# Substitutions in a nanobody against a DUF5615 protein

The target was a DUF5615 domain-containing protein from Chloroflexota.

Target sequence: MKEEDNKTPPKLLLDEHIWLYLAKLLREQGFDVTHVNEVDLVATPDNKIMEYAISKKMAVVTFNIKDYIPLAIQYVEDGKEHYGVVVSKELSRGELQKRVIKLLKNVTAEELMNSVRYL

Starting nanobody, numbered sequentially rather than by an antibody scheme: QVQLVESGGGLVQAGGSLRLSCAASGSTSSIVVVGWYRQAPGKERELVAAILTGDGTTYYADSVKGRFTISRDNAKNTVYLQMNSLKPEDTAVYYCAANASTRKSLYWGQGTQVTVSS

Backbone model:
């Protein structure tokens, strides 16, 4: 692992139920954040969203705890890497922004790999 | 390195209860999620419940929701599965598994047998 990778914020892919504009706001602050709407993944099955995120070395941020916790655990059980899954219940836009910024400032991409975290 | 040791399995009549324990030792601070799996003879292993170690968020498979409760004692590094209203179809070997941050595979316990008689 390169030294810079130990300090690098995770790259984030926000799922379709998360406030779309948040991705733009965070990019304006210098973070690497993409929304599934921006890459034409709206109405796409969760496993395909996960495959896309992995191809781009992104963590998925989602309100869909029921589907993403077992999916993430299955990846590790199968010996496959992922770049993180961050789950949450639905939050107000202000609280969501606050918690995602806190994640980006306090958790490295390396620390998030192959793990499931609560936002 | 993490070791997981299950206990609490046994024979119980339908409608009864059992409490399984999964004690973790070793480098436990890296564990981010603990799950309970079960495997009946001739069946694939299935995830029945999981708990995130950070905030205690839980997951349950539909087949056990409302009957099983997963919980964690942070001080003892132990995860519990309280199994109520047991049915013969719950008969299986129950395994504890842990996902550690950055690790590409799960840690597994040895399994504990649960047998529910009708």

All structures and changes in binding described here were computed, not measured in the laboratory.

## 1. Threonine in place of Leu52

With threonine in place of Leu52 in CDR2, the nanobody was predicted to bind far more weakly than the starting design, which served as the template. Leucine had rested against the target's Ile69, Val116 and Tyr118, whereas the variant had no reliable binding position. Threonine, shorter and more polar, probably covered this hydrophobic patch poorly.

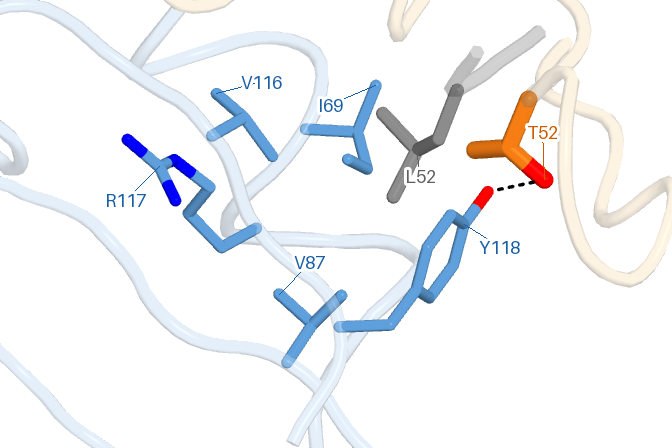
Threonine (orange) in place of Leu52 (gray), with target residues in blue, including Ile69, Val116 and Tyr118. Here and below, any dashes link polar atoms that lie close in one sampled model; the text counts only contacts that most of the models share.

## 2. Leucine in place of Tyr59

Leucine in place of Tyr59 in CDR2 made predicted binding much weaker. The tyrosine had lain against Ile69 and Pro70 on a target helix, and without it the complex was poorly defined. A branched aliphatic group may have been no match for the broad phenolic ring.

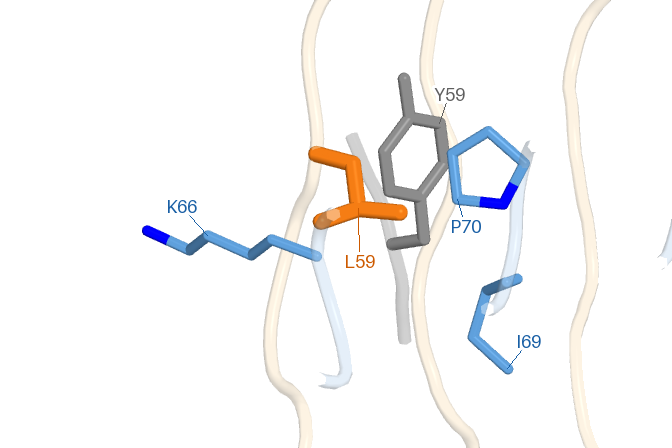
Leucine in place of Tyr59, beside target Lys66, Ile69 and Pro70.

## 3. Asparagine in place of Arg103

A variant with asparagine in place of Arg103 in CDR3 was predicted to bind far more weakly. Arginine had only grazed the target's Val76 and Asn114, yet the variant could not be placed with confidence. Such slight contacts did not explain the loss.

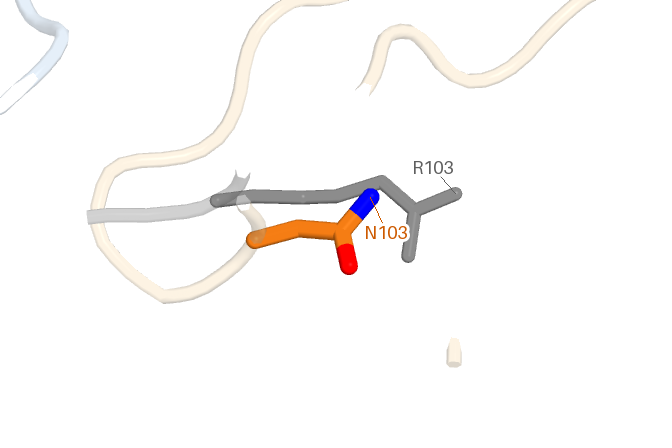
Asparagine in place of Arg103, with the variant laid onto the template's pose.

## 4. Valine in place of Leu52, leucine in place of Ser105

This step combined valine in place of Leu52 in CDR2 with leucine in place of Ser105 in CDR3, and predicted binding fell sharply. No dependable complex emerged. Valine may have fallen short of the target's Ile69, Val116 and Tyr118, or leucine may have crowded the spot where serine brushed target Val76. The two effects could not be separated.

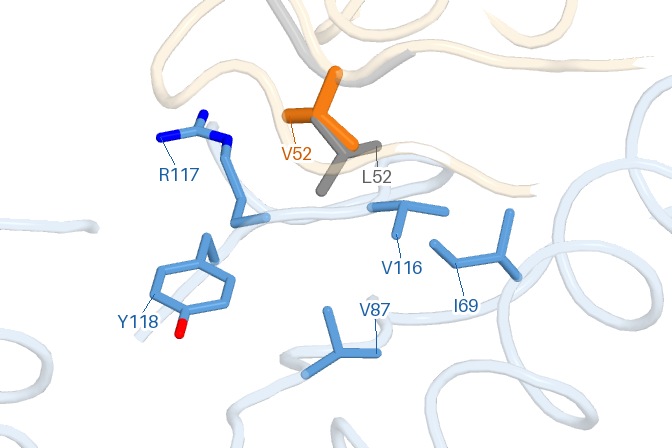
Valine in place of Leu52, laid onto the template's pose near target Ile69, Val116 and Tyr118.

## 5. Leucine in place of Thr57, phenylalanine in place of Tyr59

With leucine in place of Thr57 and phenylalanine in place of Tyr59, both in CDR2, the nanobody was predicted to bind much more weakly. Threonine had met target Ile65, and tyrosine target Ile69 and Pro70, but the variant's position was uncertain. Either the added bulk at 57 or the missing hydroxyl at 59 could have been responsible.

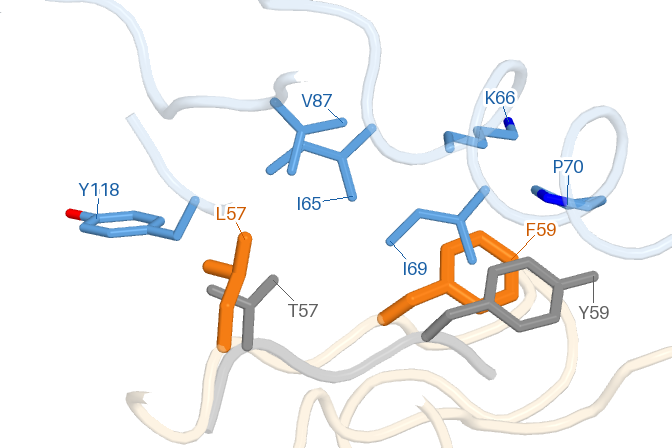
Leucine in place of Thr57 and phenylalanine in place of Tyr59, near target Ile65, Ile69, Pro70 and Tyr118.

## 6. Threonine in place of Tyr59

Far weaker binding was predicted for threonine in place of Tyr59 in CDR2. The variant had no settled position on the target. As with leucine, a smaller side chain probably could not replace tyrosine's cover of target Ile69 and Pro70. The starting design remained the template.

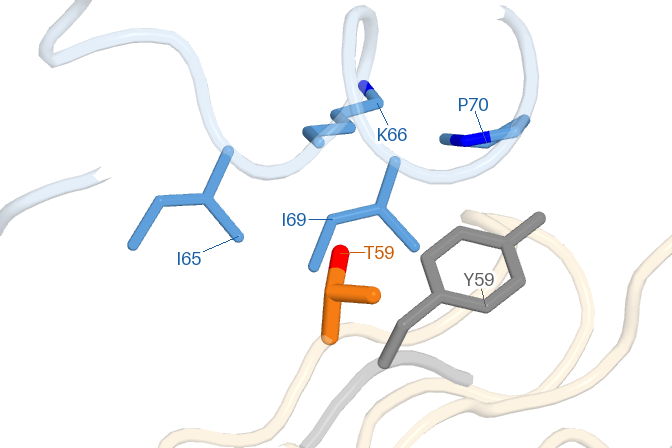
Threonine in place of Tyr59, beside target Ile65, Lys66, Ile69 and Pro70.

## 7. Leucine in place of Thr53, valine in place of Thr57

With leucine in place of Thr53 and valine in place of Thr57, both in CDR2, the nanobody was predicted to bind more tightly and became the template. Position 53 made no consistent target contact before or after. Valine kept threonine's contact with target Ile65 and added one with Tyr118. Exchanging a hydroxyl for a methyl preserved the shape and plausibly suited these hydrophobic neighbours, although this step alone could not apportion the credit.

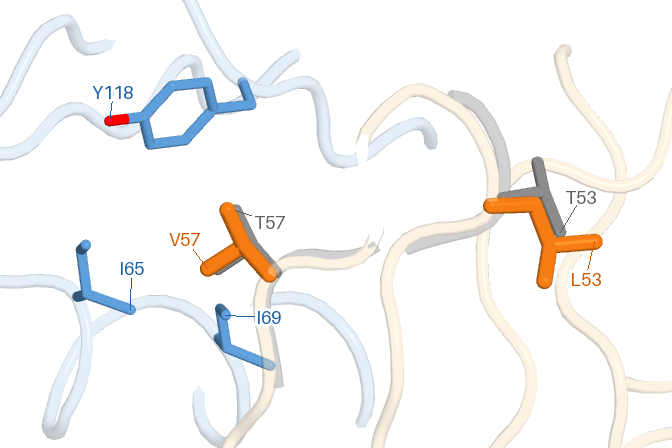
Leucine in place of Thr53 and valine in place of Thr57, with target Ile65, Ile69 and Tyr118.

## 8. Aspartate in place of Asn99

Aspartate in place of Asn99 in CDR3 greatly weakened predicted binding. Asparagine had formed a hydrogen bond to the backbone of target Asn114, while the variant gave no trustworthy complex. Aspartate has a similar shape but is charged and cannot donate a side-chain hydrogen bond, which may have broken this link.

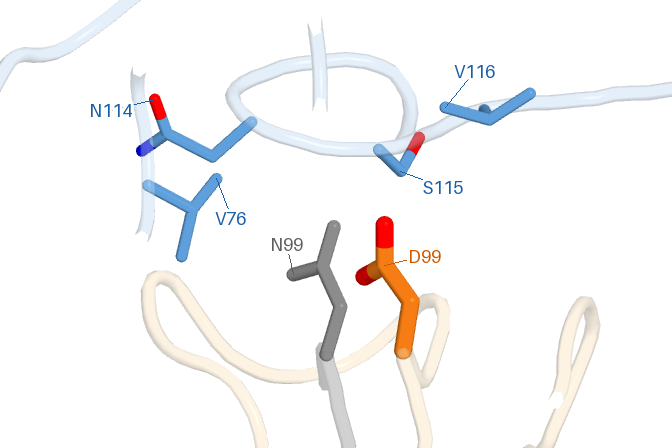
Aspartate in place of Asn99, near target Val76, Asn114, Ser115 and Val116.

## 9. Proline in place of Val32

The variant with proline in place of Val32 in CDR1 was predicted to bind more weakly. Valine had sat against target Ser115, but proline only skimmed the strand from Ser115 to Arg117. The backbone hydrogen bond between nanobody Thr102 and target Met113 also disappeared, suggesting that the rigid ring disturbed the fit beyond its own loop.

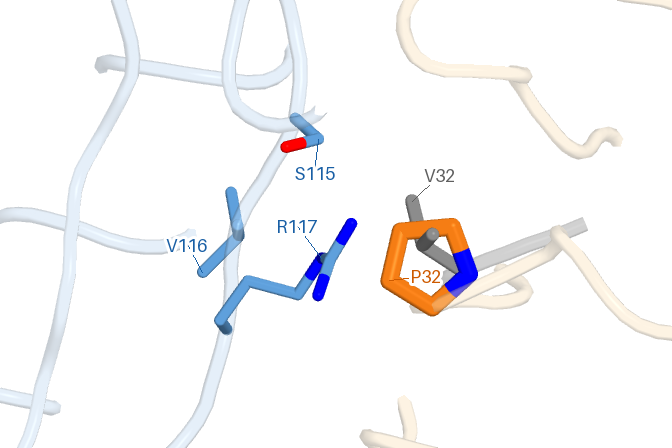
Proline in place of Val32, beside target Ser115, Val116 and Arg117.

## 10. Lysine in place of Leu52

Lysine in place of Leu52 in CDR2 left predicted binding about the same, and the template was kept. Leucine had contacted target Ile69, Val116, Arg117 and Tyr118. The variant sat differently, with lysine against target Ile73 and hydrogen-bonded to Gln74. The result thus seemed to reflect another binding arrangement rather than tolerance of charge in the original patch.

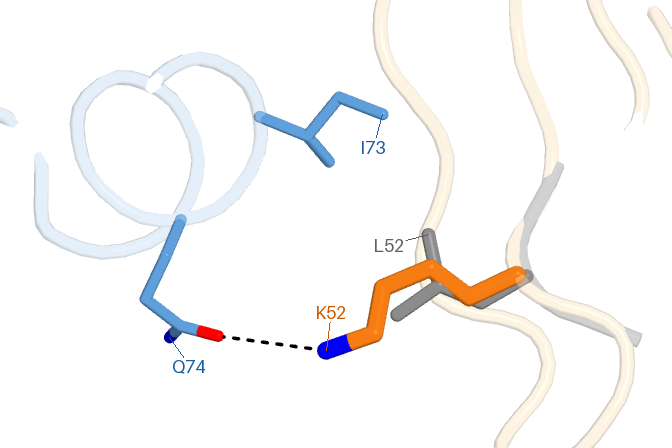
Lysine in place of Leu52, near target Ile73 and Gln74, with the template laid onto the new pose.

## 11. Tryptophan in place of Ser105

With tryptophan in place of Ser105 in CDR3, the nanobody was predicted to bind far more weakly. Serine had made only glancing contact with target Val76, and the variant's placement was unreliable. There may have been little room for bulk here, a reading also consistent with step 4.

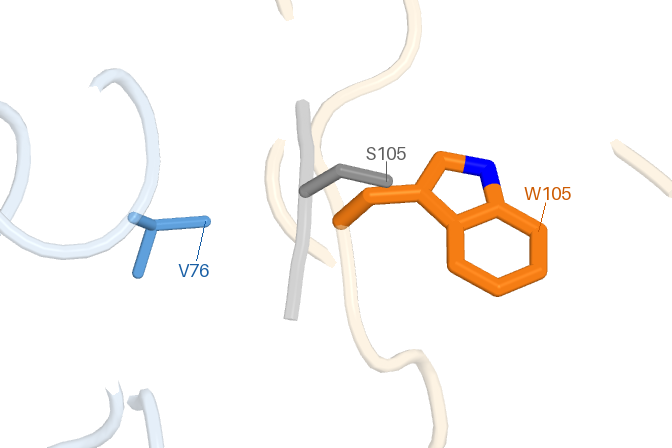
Tryptophan in place of Ser105, laid onto the template's pose beside target Val76.

## 12. Asparagine in place of Thr102

Tighter binding was predicted for asparagine in place of Thr102 in CDR3, and this variant became the template. The residue kept its backbone-to-backbone hydrogen bond with target Met113, though no longer its backbone bond to Asn114. It now also leaned on target Glu110 and hydrogen-bonded to it. The longer amide side chain probably reached this acidic residue more readily than threonine had.

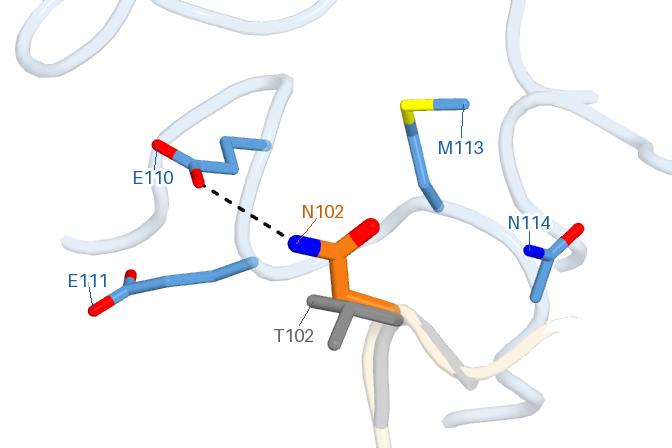
Asparagine in place of Thr102, with target Glu110, Glu111, Met113 and Asn114.

## 13. Threonine in place of Val57

Threonine in place of Val57, restoring the original CDR2 residue, made predicted binding far weaker. Contact with target Ile65 survived, but that with Tyr118 was lost. Because the nanobody retained Leu53, this step isolated the value of Val57 and supported a preference for methyl over hydroxyl there.

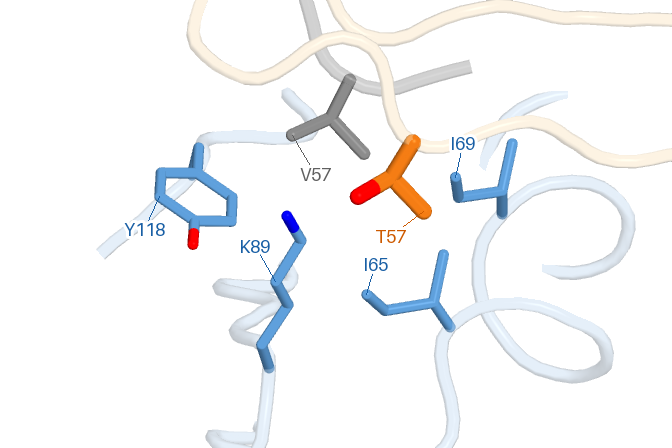
Threonine in place of Val57, near target Ile65, Ile69, Lys89 and Tyr118.

## 14. Tyrosine in place of Asp55

A nanobody with tyrosine in place of Asp55 in CDR2 was predicted to bind more weakly. Both residues lay against target Tyr118. Elsewhere, nanobody Val33 gained contact with target Val116, while nanobody Asn102 lost its packing against target Glu110. The large ring found no new partner and may have nudged the interface out of its best fit.

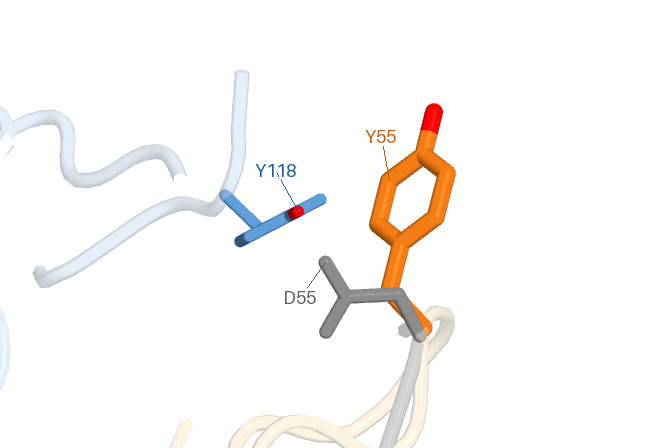
Tyrosine in place of Asp55, beside target Tyr118.

## 15. Serine in place of Asp55

A nanobody with serine in place of Asp55 in CDR2 was predicted to bind more tightly and was adopted as the template. Serine touched target Tyr118 as aspartate had, so the contacts alone did not explain the gain. Together with step 14, the result suggested that a small, uncharged residue suited this position.

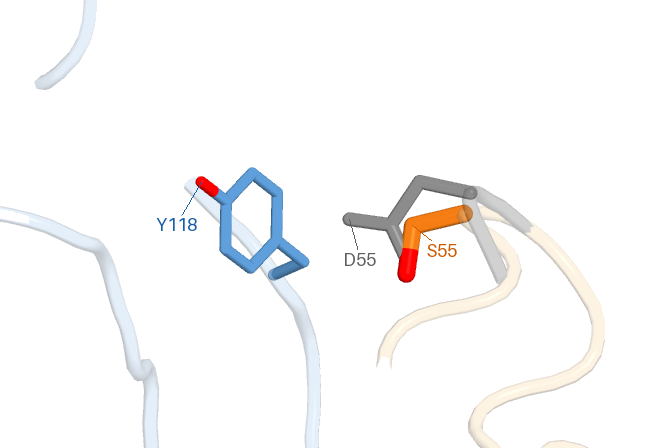
Serine in place of Asp55, beside target Tyr118.

## 16. Phenylalanine in place of Leu52, tryptophan in place of Asn99

Phenylalanine in place of Leu52 in CDR2, together with tryptophan in place of Asn99 in CDR3, gave much weaker predicted binding. Phenylalanine kept target Val116 but traded Ile69 and Tyr118 for Ile73 and Ser115. Tryptophan lay against target Val76 and Asn114 without asparagine's hydrogen bond to the backbone.

The whole nanobody shifted. Its Leu47 moved from target Pro70 to Ile73, and its Val32 and Val33 lost target Ser115 and Ile73, respectively. New links from nanobody Ser55 to the target's Val116 backbone, and from nanobody Val57 to target Ile69, apparently did not compensate. Either large ring, or both, may have forced the shift.

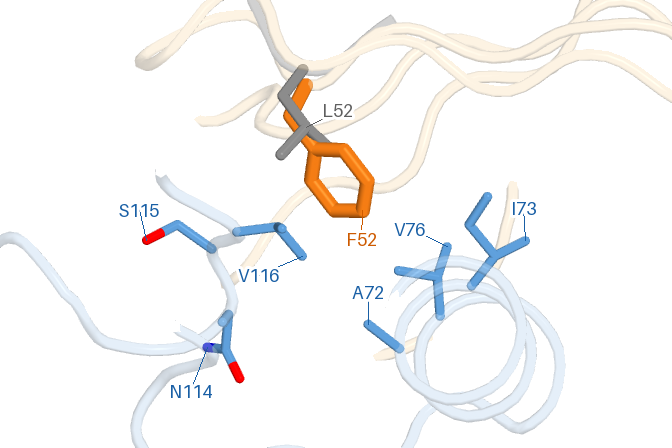
Phenylalanine in place of Leu52, near target Ile73, Ser115 and Val116, with the template laid onto the new pose.

## The resulting design and the target's preferences

The best design was the template from step 15, which was predicted to bind far more tightly than the start, with a confidently modelled interface. It carried leucine in place of Thr53, serine in place of Asp55, valine in place of Thr57 and asparagine in place of Thr102.

Final sequence: QVQLVESGGGLVQAGGSLRLSCAASGSTSSIVVVGWYRQAPGKERELVAAILLGSGVTYYADSVKGRFTISRDNAKNTVYLQMNSLKPEDTAVYYCAANASNRKSLYWGQGTQVTVSS

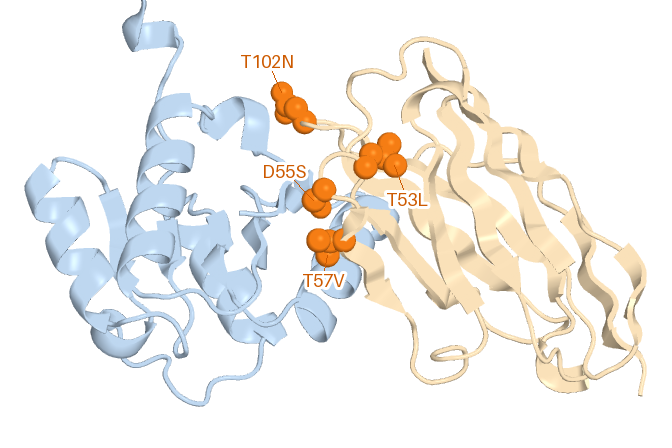
The final complex, with the target pale blue, the nanobody pale orange and the side chains that differ from the start as orange spheres.

The predictions favored a closely fitted, largely hydrophobic CDR2 over the target's Ile65, Ile69, Pro70, Val116 and Tyr118. In the nanobody, that meant leucine at 52, valine at 57, tyrosine at 59 and a small, neutral serine at 55. Leu53 was carried along without a separate test.

In CDR3, they favored amides at 99 and 102, the first bonding to the backbone of target Asn114, the second lying against target Glu110 while its backbone paired with Met113. Arg103 and the small Ser105 were best retained, as was Val32 in CDR1. Unvaried nanobody residues completed the modelled interface: Val33, Leu47 and Leu106 met the target helix bearing Pro70 and Ile73, Tyr37 and Ser101 hydrogen-bonded to target Glu77 and the Glu111 backbone, and Asp62 and Lys104 formed salt bridges with target Lys66 and Glu81.

The predictions disfavored threonine at nanobody positions 52 and 57, smaller non-aromatic residues at 59, aspartate at 99, proline at 32, and large rings at 55, at 105, or at 52 and 99 together. Overall, they favored modest adjustments of size and polarity that preserved the existing fit.